Designing a small helical binder for thioredoxin

How does a protein grip a surface that is partly oily and partly charged? This site on a gammaproteobacterial thioredoxin sets tryptophan, proline and isoleucine side chains among glutamate, glutamine and arginine. Covering nonpolar groups releases water favorably, but covering polar ones has a cost unless they find new partners.

The target sequence is MIIACPGCNSLNRLPPDKPAQQANCGKCKQPLFQGKALELSSSNFAAHAQKSELPLVVDFWASWCGPCQSFAPVFSQAASELEPYFRFGKINTEQQQALAAQFNIRSIPTLMVFKQGKVVAQQAGAFPKQAFYQWLSQYK

The starting binder, 91 residues long, is HYFDENVDRARLRRLEREFRRRKEEFERSGASVEEGRAYLRESIEELRRVGLRSLYEEFSRNFDALKSPLIVRLFFANMLQYMREALGIPQ

Co-folded model of the target and the binder:
């Protein structure tokens, strides 16, 4: 399995028999799974959404958006609990307007699931935790 | 999630209808950021007048974020969502 490093974005081959908790990046030596959502930008998006074989869950948000801030703890908890099944990333729409426009973001929060560079799921609005985990389970 | 009293529901329903129309117009026509900001400022003031003081304060605090067509569009979408929630309209 080819996985992008959450720290340096370098691609790593993870052997099928190696436990995910023991996998470190060959370039920067950081763990490949740190249980944290990463910050996505135009500079690293392709590495995680297209080149990495791990499904990517994206939260499009902004600091002025109350519902986005209320959902953030649910998203962070999912990142800590559902790795290594998914990579979790956040796109700040104020800082990454071109990325938001590329995906035609019309409201926030918006959640997307990427597999192999393709959007396989999209949901406008936030979820309660149980509903969010159930929704994600469809894309493992 | 806002606790407001004495909401003028008839006035709020009229505001929601006009706001939805103006949002669609902004999204379709590519109206300027300045035109969008001007209308949003007026609509925020109307939130106070209809009795949605918590929403008035929330959107007033964040008004300075309105610097681009994308952010204006997203602000419209979120304000409309809150108005409809206050009216009990399904999302």
């Amino acid at each position: 399995m080819i996985i992008a490093c959450p720290g340096c974005n370098s691609l790593n081959r993870l052997p099928p028999d190696k436990p995910a908790q023991q996998a470190n990046c060959g370039k920067c030596k950081q763990p490949l799974f740190q249980g944290k959502a990463l910050e996505l930008s135009s500079s690293n998006f392709a590495a995680h959404a297209q080149k990495s074989e791990l499904p990517l869950v994206v939260d499009f948000w902004a600091s002025w958006c109350g519902p986005c801030q209320s959902f953030a703890p649910v998203f962070s908890q999912a990142a800590s609990e559902l790795e290594p099944y998914f990579r979790f990333g956040k796109i700040n729409t104020e800082q990454q307007q071109a990325l938001a426009a590329q995906f035609n973001i019309r409201s926030i929060p918006t959640l997307m699931v990427f597999k192999q560079g393709k959007v396989v799921a999209q949901q406008a609005g936030a979820f309660p935790k149980q509903a969010f985990y159930q929704w994600l389970s469809q894309y493992k | 999630h806002y606790f407001d009293e004495n909401v003028d529901r008839a006035r709020l329903r009229r505001l929601e209808r006009e706001f939805r129309r103006r949002k669609e117009e902004f999204e379709r026509s590519g109206a300027s950021v300045e035109e969008g900001r001007a209308y949003l400022r007026e609509s925020i003031e109307e939130l106070r007048r209809v009795g949605l003081r918590s929403l008035y304060e929330e959107f007033s605090r964040n008004f300075d974020a309105l610097k681009s067509p994308l952010i204006v569009r997203l602000f419209f979408a979120n304000m409309l969502q809150y108005m409809r929630e206050a009216l009990g309209i399904p999302q």

All structures and binding effects here come from computing and evaluating model interfaces, and none is measured. Every substitution is in the binder, and each design is made from, and compared with, the best design so far. At first that is the starting binder, which the model cannot place on the target with confidence.

What happens if we change Glu58 to Asn and Asn62 to Ile in helix 3, and Ile71 to Arg in helix 4?

Prediction: This design is expected to bind more weakly. A negative charge goes, a positive one arrives and a hydrophobic side chain shifts place. Neither version docks reliably, so contacts cannot explain the loss.

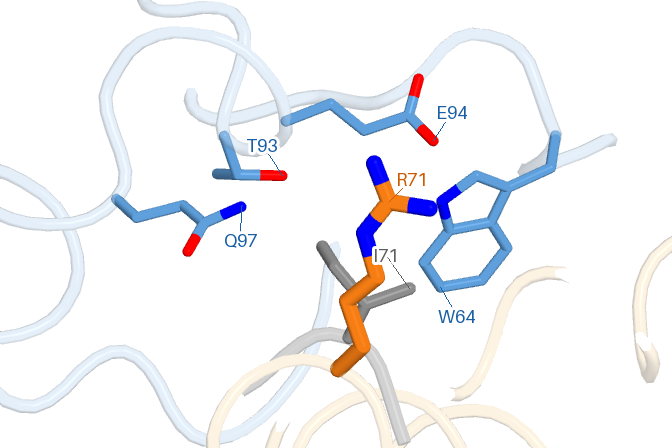
Ile71 to Arg with target Trp64, Thr93, Glu94 and Gln97; here and below, the old side chain is gray, the new one orange and target residues blue. Here and below, any dashes link polar atoms that lie close in one sampled model; a bond that most other predictions lack is treated as absent in the text.

How about Asn62 to Phe in helix 3, with Arg73 to Trp in helix 4?

Prediction: The pair is predicted to impair binding. Aromatic rings offer broad surfaces to bury, but they need somewhere to fit, and no dependable placement emerges to show what they touch.

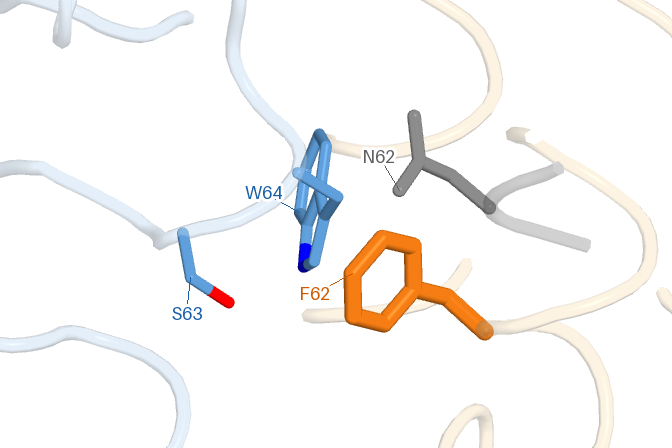
Asn62 to Phe with target Ser63 and Trp64.

Suppose we make Ala65 to Lys in helix 3, plus Glu5 to Pro and Ser68 to Thr in loops?

Prediction: Modelled affinity stays about the same. The extra positive charge and more constrained loop residues leave the binder's position unresolved, and we keep the starting sequence.

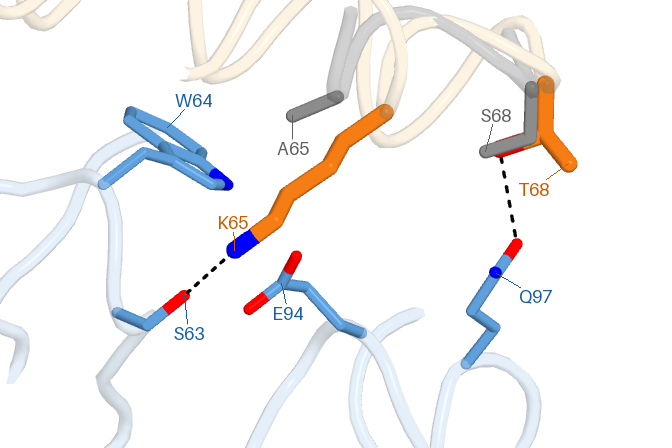
Ala65 to Lys and Ser68 to Thr with target Ser63, Trp64, Glu94 and Gln97.

What do Leu70 to Phe, Ile71 to Asp and Leu74 to Asp do in helix 4?

Prediction: The modelled interaction gets weaker. Two hydrophobic side chains become carboxylates, which are costly to bury and poor at supporting a helix. That is only a possible cause, since the docking remains uncertain.

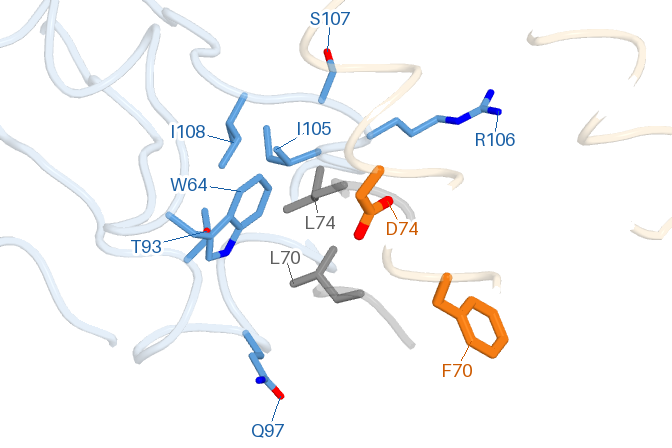
Leu74 to Asp and Leu70 to Phe with target Trp64, Thr93, Gln97 and Ile105 through Ile108.

What follows from Glu27 to Asp in helix 1, Ala65 to Lys in helix 3 and Tyr82 to Glu in helix 4?

Prediction: Together they are expected to enhance affinity. The binder now has a credible position, where Lys65 forms a salt bridge with target Glu94. Glu82 just brushes target Pro67, and Asp27 has no lasting contact. The charge pair looks helpful, but Lys65 also appeared in the design that changed little, so it cannot take sole credit. All three substitutions carry forward.

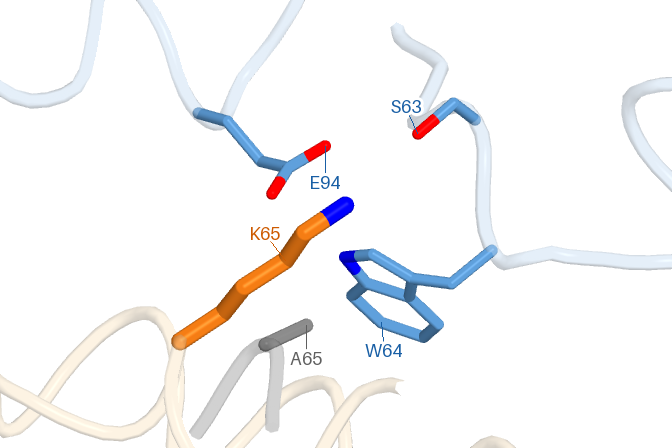
Ala65 to Lys with target Ser63, Trp64 and Glu94.

Now, what of Ile71 to Leu, Leu74 to Ile and Phe75 to Tyr, all in helix 4?

Prediction: This design is predicted to bind more weakly. Beforehand, Ile71 lies against target Glu94 and Gln97, and Phe75 against target Trp64. Leu74 nestles among target Trp64, Thr93, Ile105, Arg106, Ser107 and Ile108. Afterward the placement is uncertain. Merely moving branch points and adding a hydroxyl is enough, which suggests that shape matters as well as hydrophobicity.

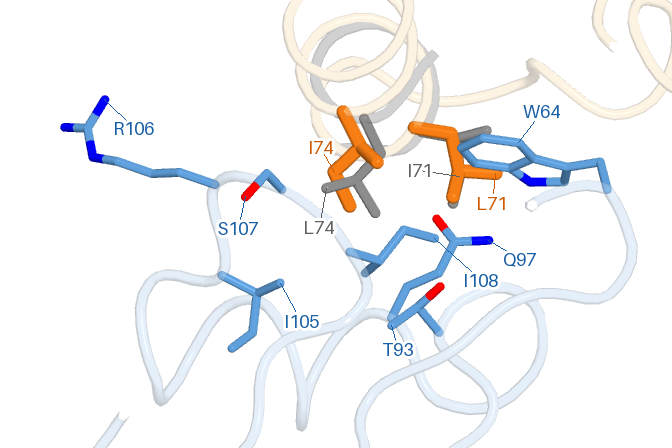
Leu74 to Ile and Ile71 to Leu with target Trp64, Thr93, Gln97 and Ile105 through Ile108.

Where do Asn62 to His in helix 3, and Leu70 to Tyr and Phe75 to Met in helix 4, take us?

Prediction: They are expected to reduce affinity greatly. Asn62 and Phe75 both rest on target Trp64, and Leu70 on target Gln97 and Ala100. With the replacements, no reliable complex forms. Tyrosine may crowd its spot, or flexible methionine may be a poor stand-in for a flat ring; we cannot separate the effects.

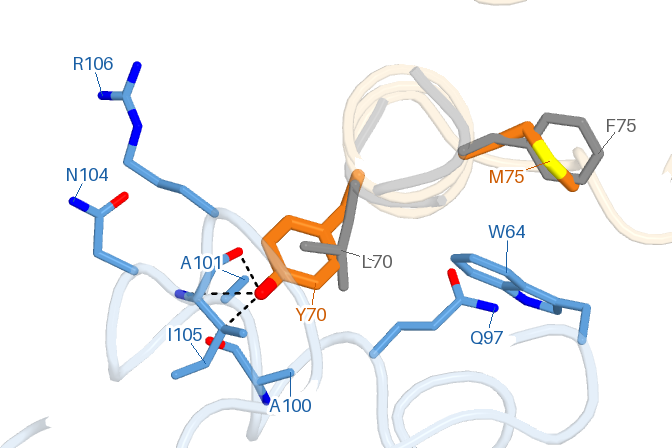
Leu70 to Tyr and Phe75 to Met with target Trp64, Gln97, Ala100 and Ile105.

What if we make Glu58 to Ala in helix 3 and Leu70 to Ala in helix 4?

Prediction: The modelled interaction gets much weaker. Glu58 only grazes target Trp64 and Gly66, whereas Leu70 covers target Gln97 and Ala100, and the new design has no settled position. Alanine suits a helix but probably cannot fill the space leucine leaves, though losing Glu58 may also count.

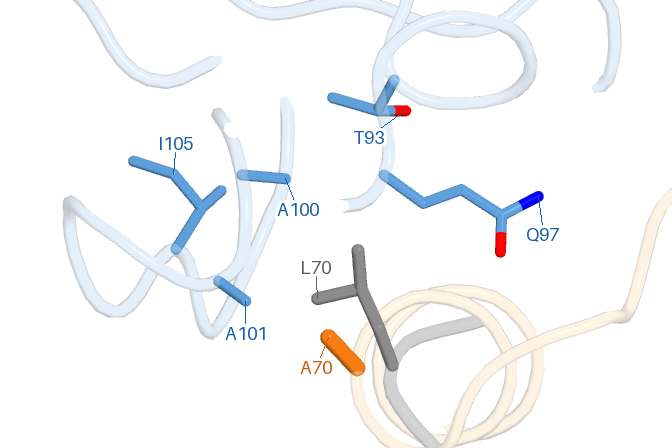
Leu70 to Ala with target Thr93, Gln97, Ala100, Ala101 and Ile105.

How does helix 4 respond to Leu74 to Asn and Gln81 to Gly?

Prediction: These are predicted to diminish binding sharply. Leu74 fills the hollow between target Trp64 and Ile108, Gln81 lightly touches target Pro67 and Ile108, and replacing them leaves the docking in doubt. Asparagine would put a polar amide in largely nonpolar surroundings, while glycine may loosen the helix.

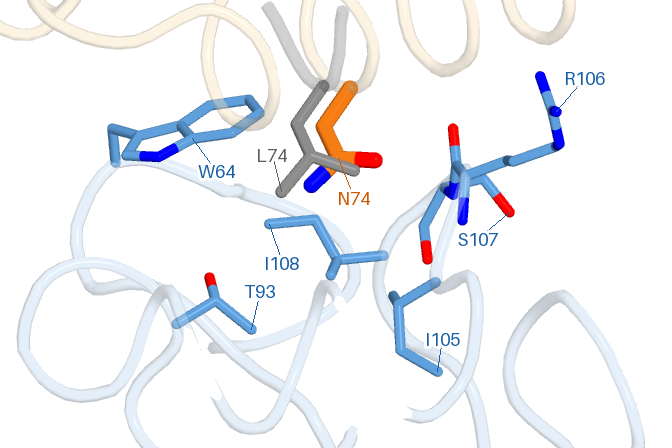
Leu74 to Asn with target Trp64, Thr93 and Ile105 through Ile108.

And Ser68 to Tyr in the loop before helix 4, with Arg73 to Asp and Gln81 to Trp in that helix?

Prediction: This design is expected to bind far more weakly. Ser68 hydrogen-bonds to target Gln97, while Arg73 skims target Arg106 and Gln81 skims target Pro67 and Ile108. The variant cannot be placed confidently. Tyrosine keeps a hydroxyl but holds it much farther out, and either new ring might be too bulky.

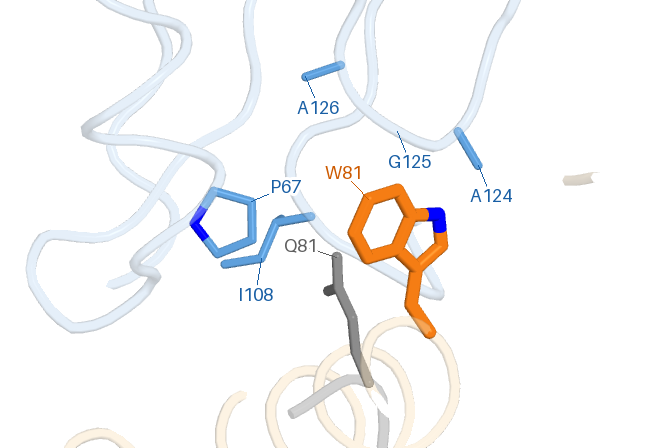
Gln81 to Trp with target Pro67, Ile108, Ala124, Gly125 and Ala126.

What comes of Lys65 to Met in helix 3 and Phe75 to Leu in helix 4?

Prediction: The pair is predicted to impair binding severely. The old residues supply the salt bridge to target Glu94 and a ring against target Trp64; the new ones yield no trustworthy arrangement. Methionine has roughly lysine's reach without its charge, and leucine lacks an aromatic face. Either loss could be responsible.

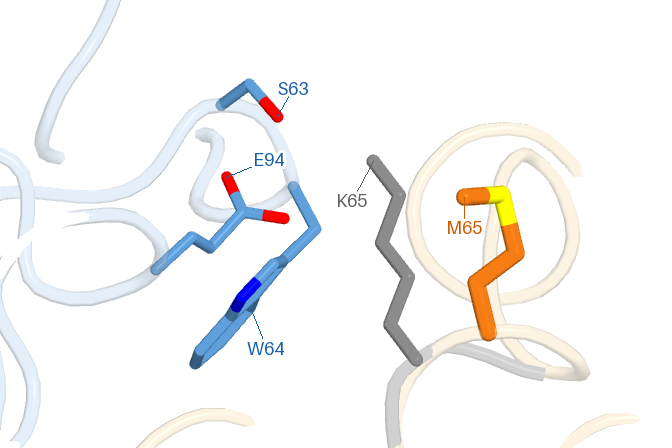
Lys65 to Met with target Ser63, Trp64 and Glu94.

Does Ala31 to Gly, in the loop after helix 1, make a difference?

Prediction: Expected affinity is essentially unchanged. Neither residue stays in touch with the target. Elsewhere, binder Glu58 gains a hydrogen bond to the backbone of target Gly66, without evident benefit, and Ala31 stays.

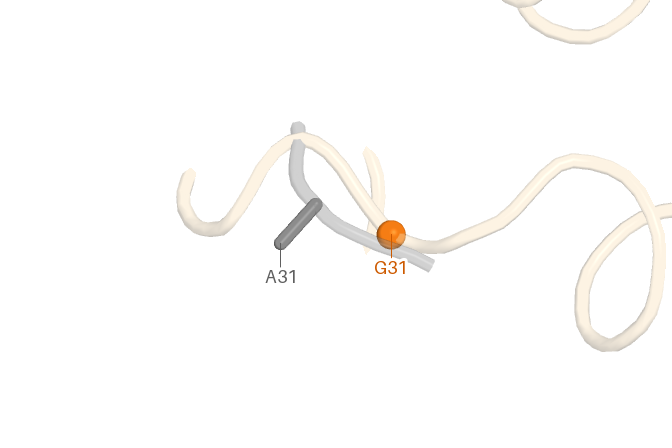
Ala31 to Gly, with no target residue near enough to draw.

What about Lys65 to Glu, alone, in helix 3?

Prediction: The modelled interaction becomes far weaker. Lysine pairs with target Glu94, whereas glutamate would face a like charge, and the binder no longer docks convincingly. This single substitution ties the loss to position 65, and charge complementarity is the natural inference.

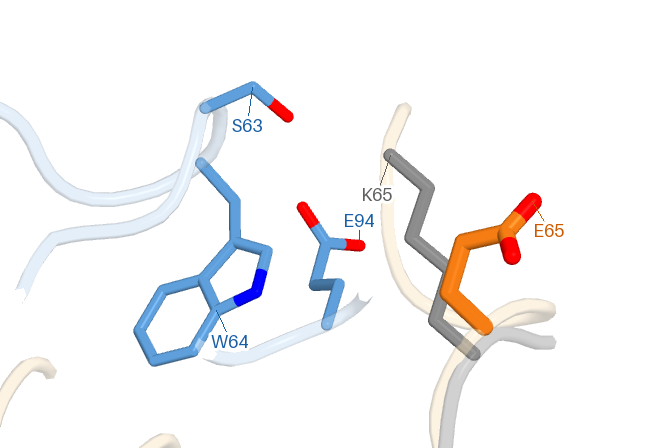
Lys65 to Glu with target Ser63, Trp64 and Glu94.

How do Ser68 to Phe in the loop and Arg73 to Tyr in helix 4 fare?

Prediction: They are expected to reduce affinity markedly. Ser68's hydrogen bond to target Gln97 and Arg73's glancing contact with target Arg106 give way to an uncertain placement. Phenylalanine's side chain cannot replace that bond. Both designs with a ring at 68 do badly, although both also alter position 73.

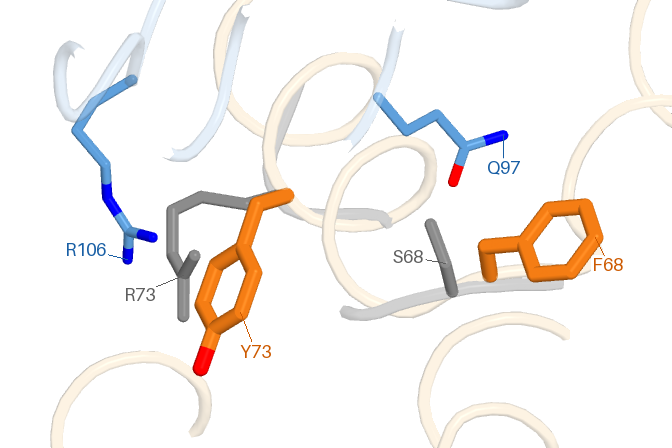
Arg73 to Tyr and Ser68 to Phe with target Gln97 and Arg106.

What happens with Ser68 to Thr in the same loop and Asn78 to Ser in helix 4?

Prediction: This design is predicted to bind more tightly. Thr68 keeps the hydrogen bond to target Gln97 and now also packs against it, plausibly through its extra methyl group. Ser78 rests on target Trp64, as asparagine did. Thr68 brought no gain in the earlier, unplaced design, so context or Ser78 may matter too. Both carry forward.

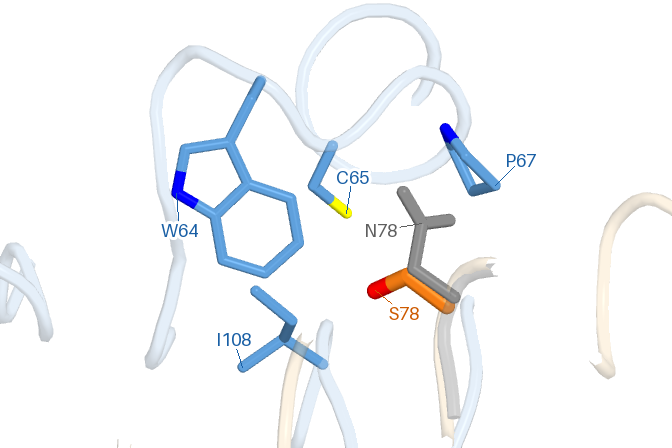
Asn78 to Ser with target Trp64, Cys65, Pro67 and Ile108.

What does Leu66 to Ala do, in the binder's loop just after helix 3?

Prediction: It is predicted to boost binding. Neither side chain makes a steady target contact, but binder Glu58 and Phe59 now pack against target Trp64. Perhaps the smaller residue lets helix 3 settle closer to that ring. We keep Ala66.

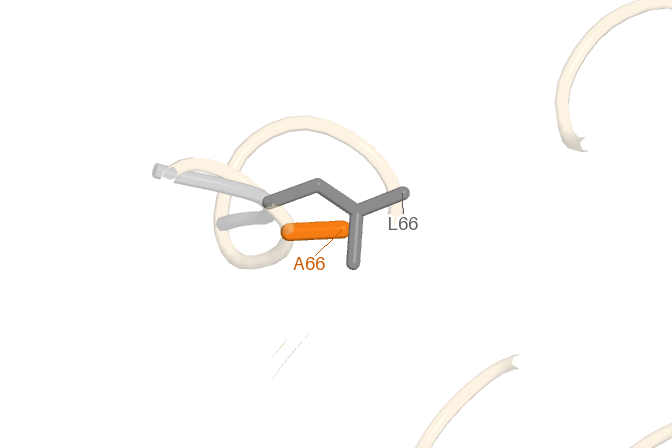
Binder Leu66 to Ala, with no target residue near enough to draw.

And Arg73 to Asp, alone, in helix 4?

Prediction: The modelled interaction is about as strong as before. Arg73 lies against target Arg106 despite their like charges, while the shorter aspartate hardly reaches it and forms no salt bridge. Reduced repulsion may offset lost packing. This also hints that the rings caused the loss in the earlier design containing Asp73. Arg73 stays.

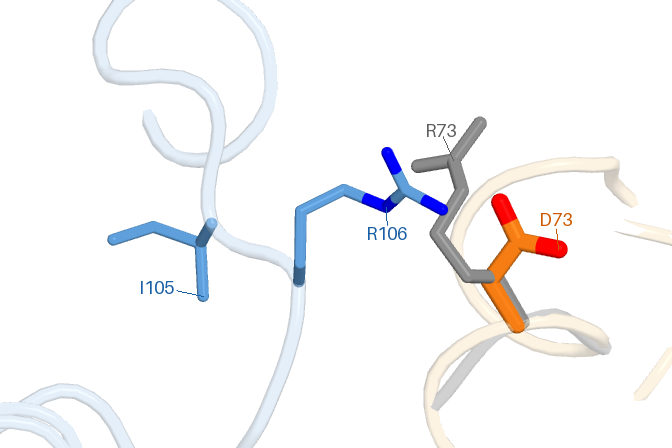
Arg73 to Asp with target Ile105 and Arg106.

What of Lys23 to Leu in helix 1 and Glu85 to Phe in helix 4?

Prediction: The pair is predicted to improve binding. Neither position holds a target contact before or after, but binder Arg73 gains a hydrogen bond to the backbone of target Arg106. The hydrophobic replacements may adjust how the binder's helices sit together, though the contacts do not establish this. Both are kept.

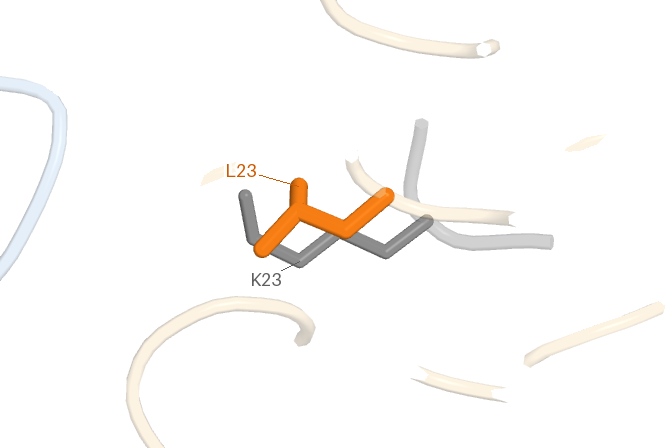
Lys23 to Leu, with no target residue near enough to draw.

This last design is the best overall, with a confidently modelled interface and far tighter predicted binding than the start. It carries Lys23 to Leu, Glu27 to Asp, Ala65 to Lys, Leu66 to Ala, Ser68 to Thr, Asn78 to Ser, Tyr82 to Glu and Glu85 to Phe.

Its sequence is HYFDENVDRARLRRLEREFRRRLEEFDRSGASVEEGRAYLRESIEELRRVGLRSLYEEFSRNFDKAKTPLIVRLFFASMLQEMRFALGIPQ

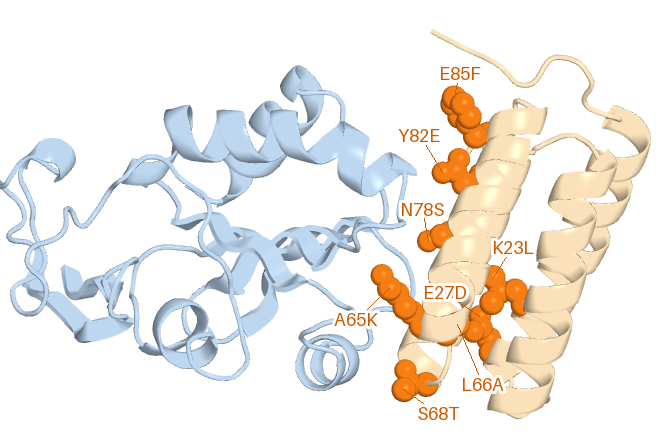
The whole final complex, with the target pale blue, the binder pale orange and side chains that differ from the start as orange spheres.

So what does this target want? The predictions favor a closely fitted hydrophobic face on binder helix 4: Leu74 between target Trp64 and the stretch from Ile105 to Ile108, Leu70 against target Gln97 and Ala100, Ile71 against target Glu94 and Gln97, and the Phe75 ring on target Trp64. Binder Glu58, Phe59, Asn62 and Ser78 also enclose that tryptophan, while Ala77 meets target Ser107 and Gln81 meets target Pro67.

Around this core, they favor a positive side chain at 65 for target Glu94, a small hydroxyl-bearing one at 68 for target Gln97, and alanine over leucine at 66. Target Arg106 ends up salt-bridged to binder Asp27 and hydrogen-bonded through its backbone to binder Arg73, although position 73 tolerates a charge reversal.

The clearest thing to avoid is a negative charge at 65. With less certainty, because these substitutions come in groups, the predictions also disfavor polar residues at 71 and 74, rings at 68, shrinking or enlarging Leu70, and replacing Phe75. Even conservative swaps on this face deserve caution.